# A nanobody against a ChrR cupin-like domain

This site posed a mixed chemical problem. On the target, a ChrR cupin-like domain-containing protein from Pseudomonadota, hydrophobic side chains and strand backbone lay beside acidic loops, so a binder had to cover nonpolar surface while accommodating nearby charge. All structures and binding outcomes here were predicted by a model, not measured.

Target sequence: MQISYETKASDSKIFSIFDKSWRDENLDWQPYSSDGRSNVDIVRLYDDRRNGVGPAGALLRYAPGASVPAHLHPGTELILVLEGELINDAGVHPAGTLEICAVGSIHTLSSKKGCIFLVIWEQPVQRLDE

Starting nanobody: QVQLVESGGSLVQPGGSLRLSCAASGRTDNLFLMGWFRQAPGKEREFVAAILWKSGKINYADSAKGRFTLSRDNTKNTVYLQMNSLKPDDTAVYYCAAAIRLRLGGRTKYIQYWGQGTQVTVSS

Modelled complex:
């Protein structure tokens, strides 16, 4: 008996995000340069935003040297590092690190070696141009 | 430690105006940003507007653009939110927010502070 994960189910989408081979074979990475990002790709997992407001979830891929400038979190942001290392104000964070960014918080993100992380935005971030 | 004191919240009719103010005191040497968030009953706190302290650059939420104006007085570490054309949907507790920026060991850290809030009620 064979179970096919390709069966279309309108109720759910299933992603084997910890499995690198699965990610390499099944994800369609697109460039993501909005809000001052450089060398970042995105796979959108869901997008429930209406008129620029509301939640979304994605995988982000930072190439070596990628960064995003300071930005404000109008809603809670959840970041889970899946591969590589992510740099924030508290240091360098390997795969398995979970960061919860509170409402009103500000950070910059970068990666020297590159990384992939899951991000859940309760609200879109607000870029801060210095 | 930074302390934030808001004032100016009131009851106002639809179409009316209010001006909120927030003064920062304490350790304000590294003040990076001041601004406003709001929280309506049963809703999440949402961004309204903020000003970057050194450059004076202002960012507005889409809901605030065109009706609200943020301004500041650098000498008093004070921000003002002028709210015009108020609607019932603007009813909320308005919280002043501030952030300081520190550079520690080659890294940048942002520390957030909140006021206790001031109530704005827009009702016919």
């Amino acid at each position: 008996m064979q179970i096919s994960y390709e069966t279309k189910a309108s109720d759910s989408k299933i992603f084997s995000i910890f499995d690198k081979s699965w990610r390499d074979e099944n994800l369609d990475w697109q460039p993501y340069s909005s809000d001052g990002r450089s060398n970042v790709d995105i796979v959108r997992l869901y997008d429930d935003r209406r008129n620029g407001v509301g939640p979304a979830g994605a995988l982000l891929r930072y190439a070596p040297g990628a960064s995003v400038p300071a930005h404000l979190h109008p809603g809670t942001e959840l970041i889970l590092v899946l591969e590589g290392e992510l740099i924030n104000d508290a240091g360098v964070h390997p795969a398995g690190t979970l960061e919860i960014c509170a409402v009103g918080s500000i950070h910059t993100l970068s990666s020297k070696k590159g990384c992939i992380f899951l991000v859940i935005w309760e609200q879109p971030v607000q870029r801060l141009d210095e | 430690q930074v302390q934030l004191v808001e004032s100016g919240g009131s009851l106002v009719q639809p179409g009316g105006s209010l001006r909120l103010s927030c003064a920062a005191s304490g350790r304000t040497d590294n003040l990076f940003l001041m601004g406003w968030f709001r929280q309506a009953p049963g809703k999440e706190r949402e961004f309204v507007a903020a000003i970057l302290w050194k450059s004076g650059k202002i960012n507005y939420a889409d809901s605030a653009k065109g009706r609200f104006t943020l301004s500041r007085d650098n000498t008093k570490n004070t921000v003002y939110l002028q709210m015009n054309s108020l609607k019932p949907d603007d009813t909320a507790v308005y919280y002043c927010a501030a952030a300081i920026r520190l550079r520690l060991g080659g890294r940048t850290k942002y520390i957030q502070y909140w006021g206790q809030g001031t109530q704005v009620t827009v009702s016919s």

Numbering is sequential along each chain and follows no antibody scheme. Every mutation was in the binder, and each variant was compared with its parent, the best design up to that point.

## The acidic tail and the surface around target I106

K57S replaced a CDR2 lysine that lay against target D129 and formed a salt bridge with it. In this model, the mutation left the binder far worse at binding, with no reliable pose. Losing the charge pair may have mattered in this particular parent, although that would not make lysine a general requirement.

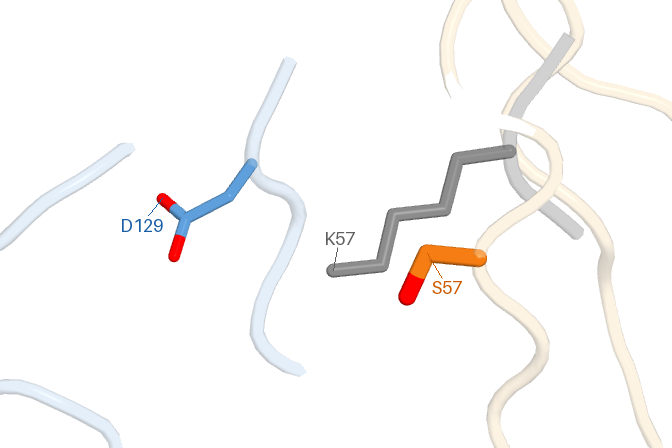
K57S beside target D129, with the old side chain in gray, the new one in orange and target residues in blue. In every panel, a dashed line is a polar contact in that particular model; only those that persist from model to model count as bonds in the text.

N59Q+Y110G changed a CDR2 asparagine touching target Q126 and a CDR3 tyrosine resting on target A70, I106 and H107. When the pair was modeled, the complex was greatly destabilized and its geometry became uncertain. Removing the ring could have left nonpolar surface uncovered, but the two effects could not be separated.

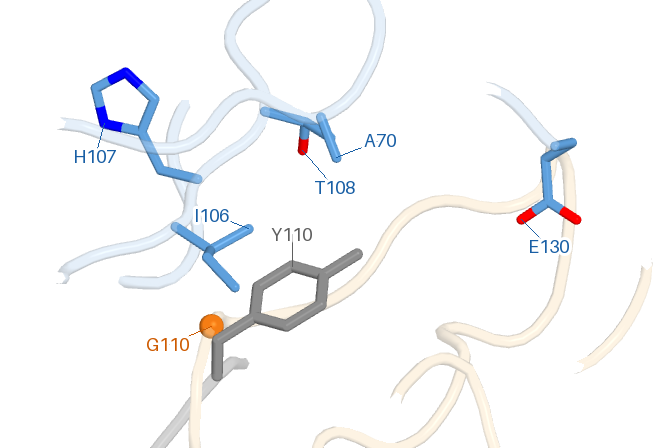
Y110G with target A70, I106, H107, T108 and E130.

Y110D put an acid in place of the same ring over target A70, I106 and H107. Predicted binding was much weaker than the parent's, and no dependable pose emerged. A short carboxylate probably covered this surface poorly and was costly to remove from water.

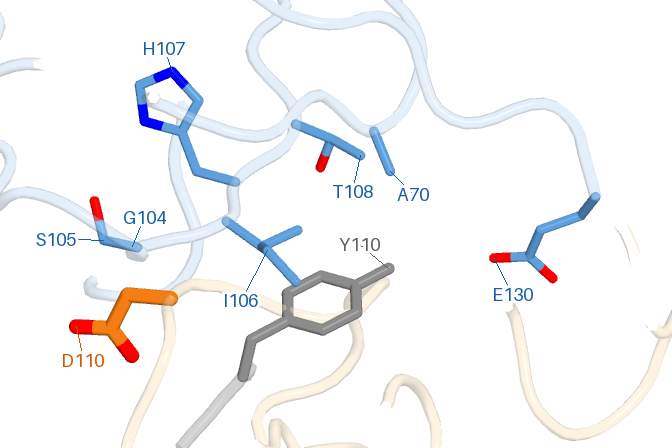
Y110D, laid onto the parent's pose, with target A70, G104 to T108, and E130.

N59H+R107S altered the asparagine at target Q126 and a CDR3 arginine lying against target D89. The modeled binder appeared far worse at binding and could not be placed with confidence. Either the bulkier histidine or the loss of positive charge near the aspartate could have been responsible.

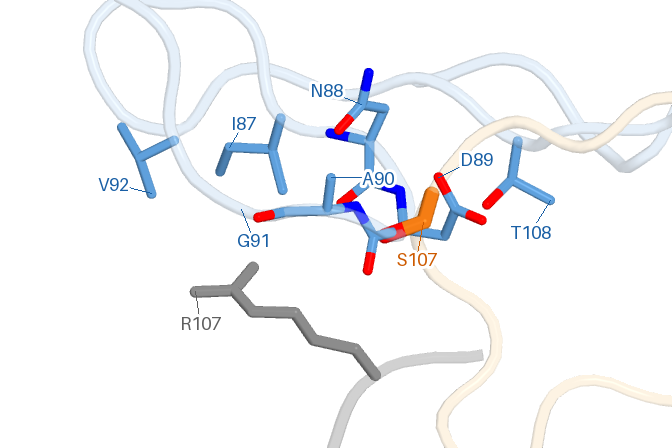
R107S, laid onto the parent's pose, with target I87 to V92 and T108.

Y110F removed only the hydroxyl from the ring that met target A70, I106 and H107. The modeled complex was essentially unaffected, so the starting design remained the parent. Phenylalanine touched the same residues, suggesting that the ring supplied the useful contact.

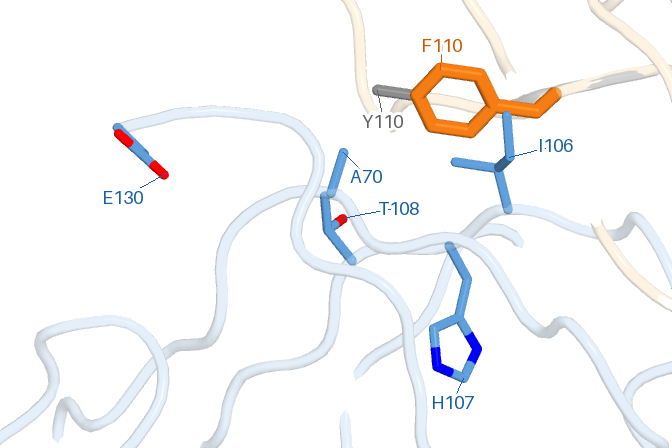
Y110F with target A70, I106, H107, T108 and E130.

## The strand at target G104 and the surface around L128

Q112T shortened a CDR3 glutamine that touched target G104 and S105 and hydrogen-bonded to the G104 backbone. Predicted binding was stronger than the parent's, and the mutation was carried forward. Threonine kept both interactions with G104 but left S105, while binder Y110 lost touch with target H107. With no contact gained, one possible explanation was that a less flexible side chain paid less to hold the same hydrogen bond.

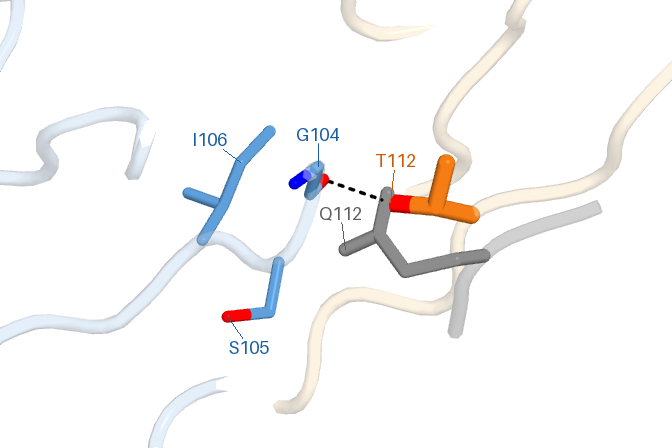
Q112T with target G104, S105 and I106.

L52V trimmed a CDR2 leucine that, in this parent, touched target L128 and E130. In the model, it made the binder better at binding, and the variant became the parent. Valine contacted only L128, binder S55 gained a hydrogen bond to the target D129 backbone, and binder E44 no longer sat near the like-charged target E122. The smaller side chain may have let the tail settle against CDR2.

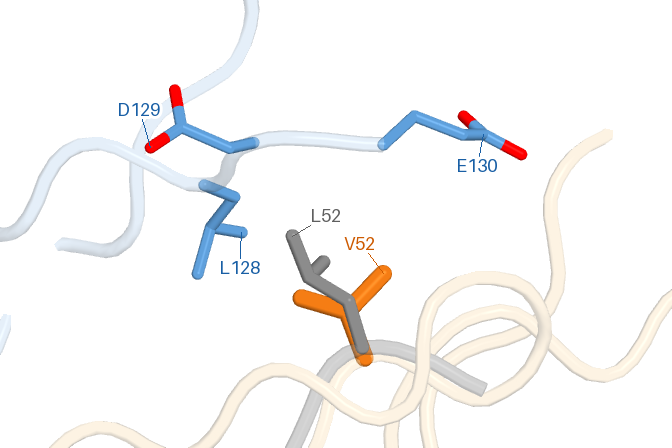
L52V with target L128, D129 and E130.

L33I+Y110I changed the CDR1 leucine on target L128 and the tyrosine on target A70 and I106. When modeled together, the mutations greatly destabilized the complex, leaving no trustworthy pose. Both residues were hydrophobic, so a poor match in shape at either position seemed the likeliest cause.

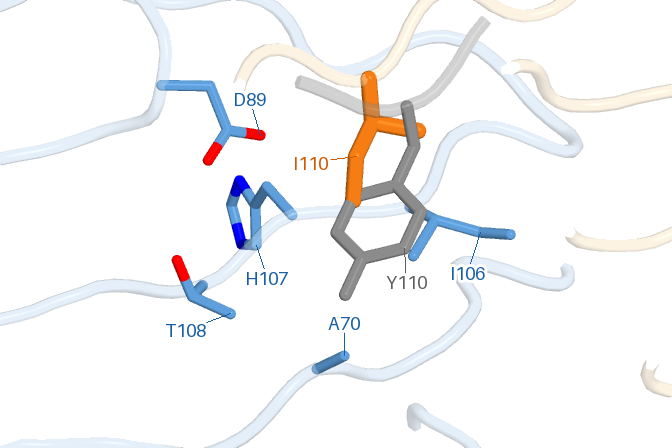
Y110I with target A70, D89, I106, H107 and T108.

T112Q restored glutamine where threonine nestled against target G104 and bonded to its backbone. Against the parent, predicted binding was weaker. Glutamine kept the hydrogen bond but lost the close packing, which supported the idea that a compact side chain suited this strand.

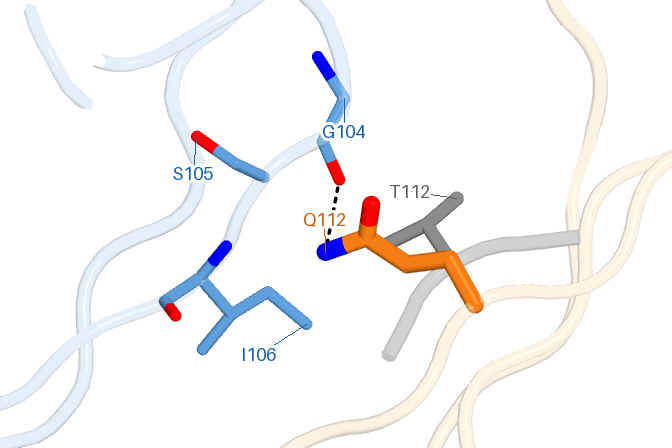
T112Q with target G104, S105 and I106.

## The rim and the nonpolar contacts within it

K54R+L104I changed a CDR2 lysine and a CDR3 leucine, neither in steady contact with the target. The binder appeared no better or worse at binding in the model, and the pair was not kept. The replacements made no lasting contact either, which probably explained their neutrality.

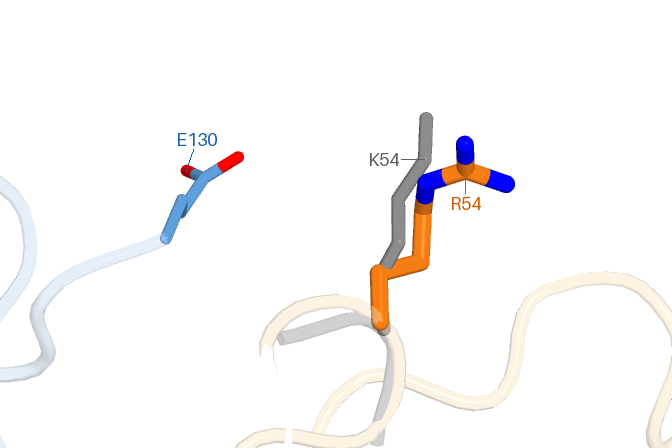
K54R with target E130.

Y110N put a small amide in place of the ring over target A70 and I106. The modeled complex was strongly destabilized. Asparagine reached only I106, binder R107 lost target D89, and binder E44 again approached target E122. Since a neutral polar residue had now fared as poorly as an acid, lost ring coverage seemed a better explanation than charge alone.

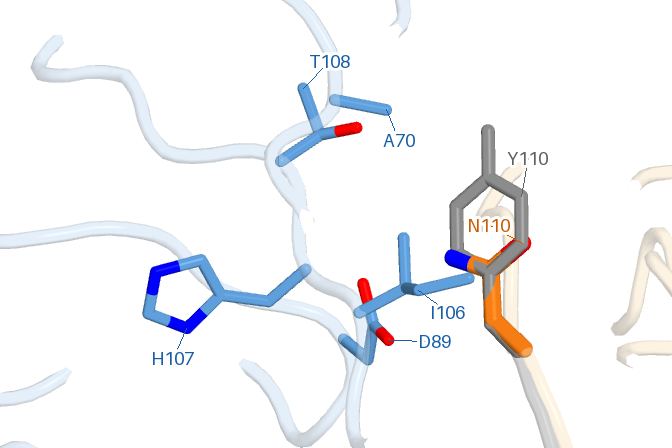
Y110N with target A70, D89, I106, H107 and T108.

L33D introduced an acid where leucine rested on target L128. Predicted binding was weaker than the parent's. Aspartate only grazed target I106 and L128, and binder T112 lost its packing against target G104. A charged group was probably a poor partner for these aliphatic side chains.

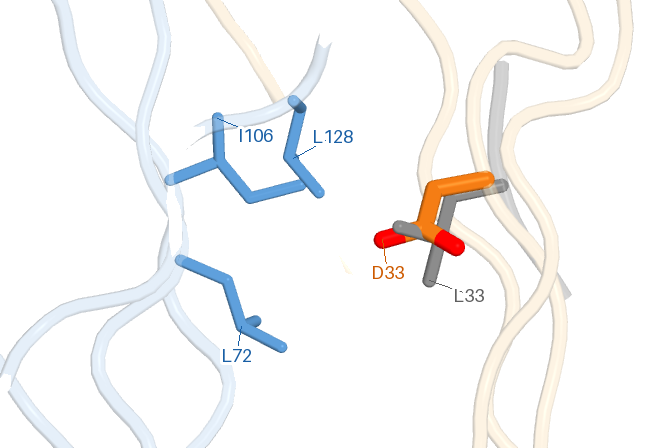
L33D with target L72, I106 and L128.

## The carboxylates of target D89, D129 and E130

K54R alone replaced the lysine that had no steady partner on the target. In this model, binding appeared about the same, and the parent stood. Arginine brushed target E130, apparently too lightly to matter.

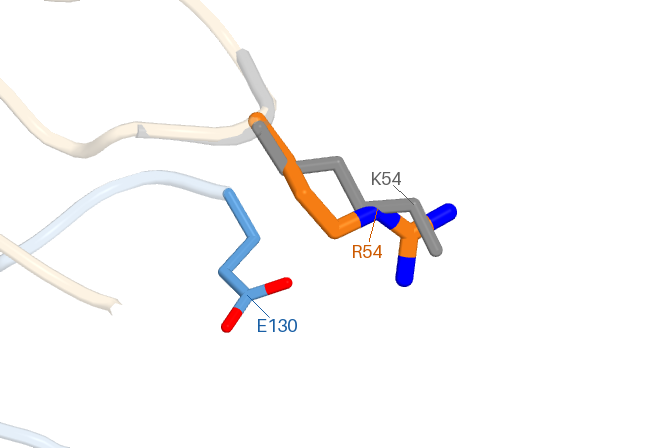
K54R with target E130.

K57M+T108S changed the lysine that by now only grazed target D129 and a CDR3 threonine in light contact with target D89. When the pair was modeled, the complex was severely destabilized and had no reliable pose. Such marginal contacts did not explain so large a loss, and neither mutation could be singled out.

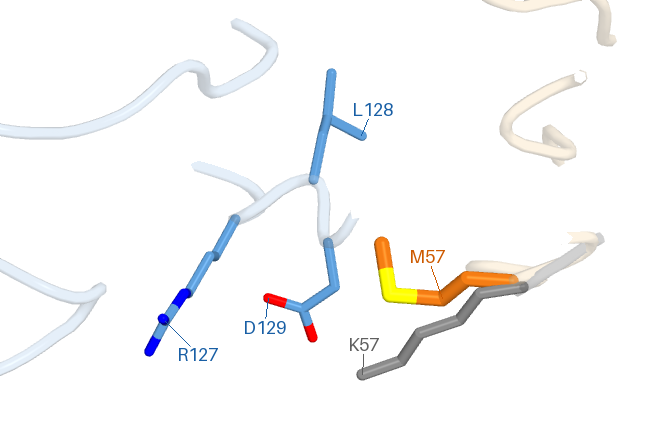
K57M, laid onto the parent's pose, with target R127, L128 and D129.

R101K exchanged the CDR3 arginine that formed a salt bridge with target E130 for another base. Predicted binding was about equivalent to the parent's, so arginine stayed. Lysine preserved the bridge and also lay against E130, suggesting that either cation could serve.

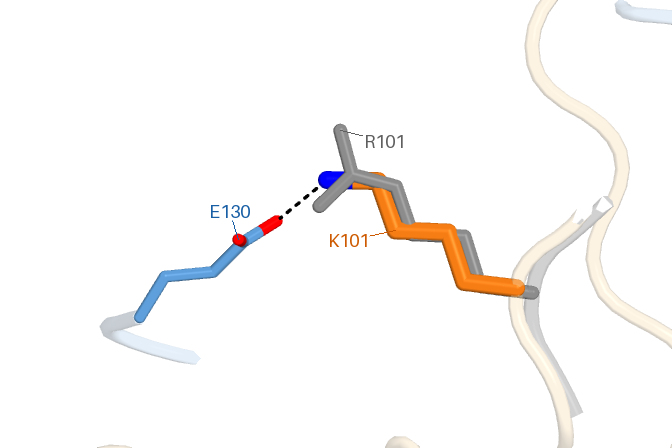
R101K with target E130.

K57S+Y110F combined changes to the lysine grazing target D129 and the tyrosine over target A70 and I106. In the model, the pair left the binder better at binding, and both mutations were carried forward. Serine sat against D129 and phenylalanine kept the ring's contacts, although binder E44 moved back near target E122.

On the starting design, K57S had been very damaging and Y110F neutral in the predictions. In the present parent, however, K57 had no salt bridge to lose and binder S55 held the D129 backbone, which may have made serine acceptable. Neither mutation was tried alone on this parent, so the gain belonged to the pair.

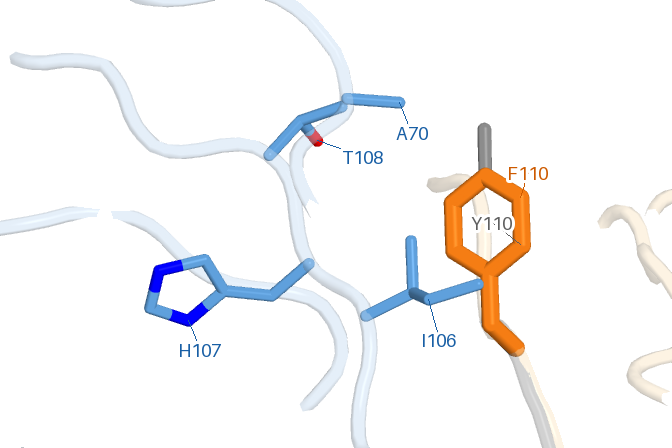
Y110F with target A70, I106, H107 and T108.

R101Y+K109R replaced the arginine paired with target E130 and a CDR3 lysine lying against target D89. The modeled complex was greatly destabilized, and the parent was retained. R109 formed a salt bridge with D89, but Y101 found no steady contact. Binder N59 also lost its hydrogen bond to the target R127 backbone and came to rest against Q126. The new bridge may have failed to offset weaker anchoring of the tail, though neither mutation was isolated.

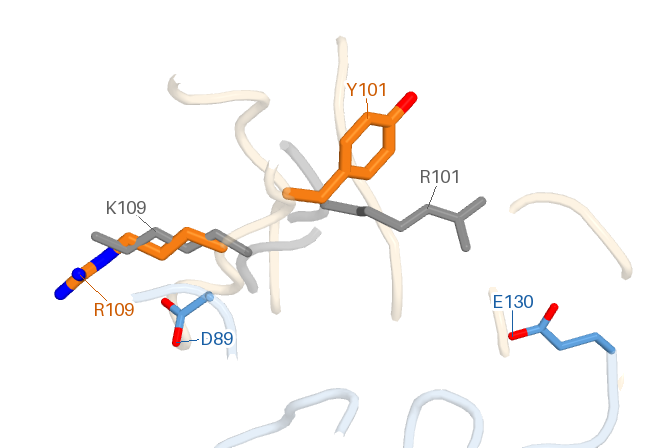
R101Y+K109R with target D89 and E130.

## What the target wants from a binder

The best design carried L52V+K57S+Y110F+Q112T. It was predicted to bind far better than the starting nanobody, with a confidently modeled interface.

Final nanobody: QVQLVESGGSLVQPGGSLRLSCAASGRTDNLFLMGWFRQAPGKEREFVAAIVWKSGSINYADSAKGRFTLSRDNTKNTVYLQMNSLKPDDTAVYYCAAAIRLRLGGRTKFITYWGQGTQVTVSS

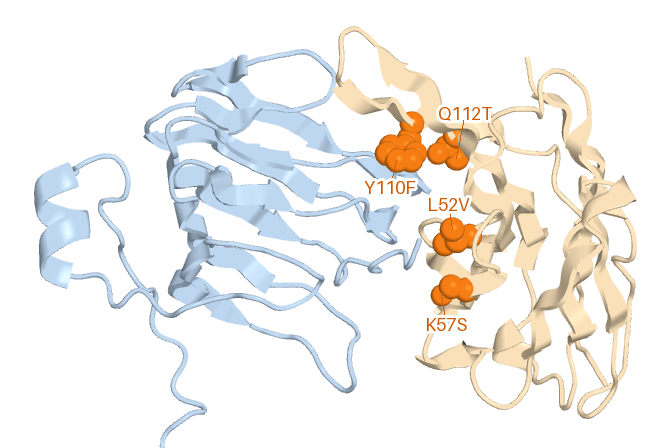
The final complex, with the target in pale blue, the binder in pale orange and side chains that differ from the start as orange spheres.

The predictions favored nonpolar cover for the target's hydrophobic residues: an aromatic ring at binder 110 over target A70 and I106, leucine at 33 against I106 and L128, and a compact valine at 52 against L128. Threonine at 112 was preferred to glutamine for meeting the target G104 backbone. Binder F32, F37, F47 and W114 also carried the interface, although none was varied.

Along the target's tail, the predictions favored arginine or lysine at binder 101 opposite E130, and the best design had hydrogen bonds from binder S55 and N59 to the tail's backbone. Serine at 57 was favored only together with F110, in a parent already carrying V52 and T112. Binder R107 and K109 lay against target D89, but their separate contributions remained unknown.

The predictions argued against small polar residues at binder 110, an acid at 33, and giving up a salt bridge with the tail without other support. They also cautioned against assuming that a mutation would behave the same way in a different parent.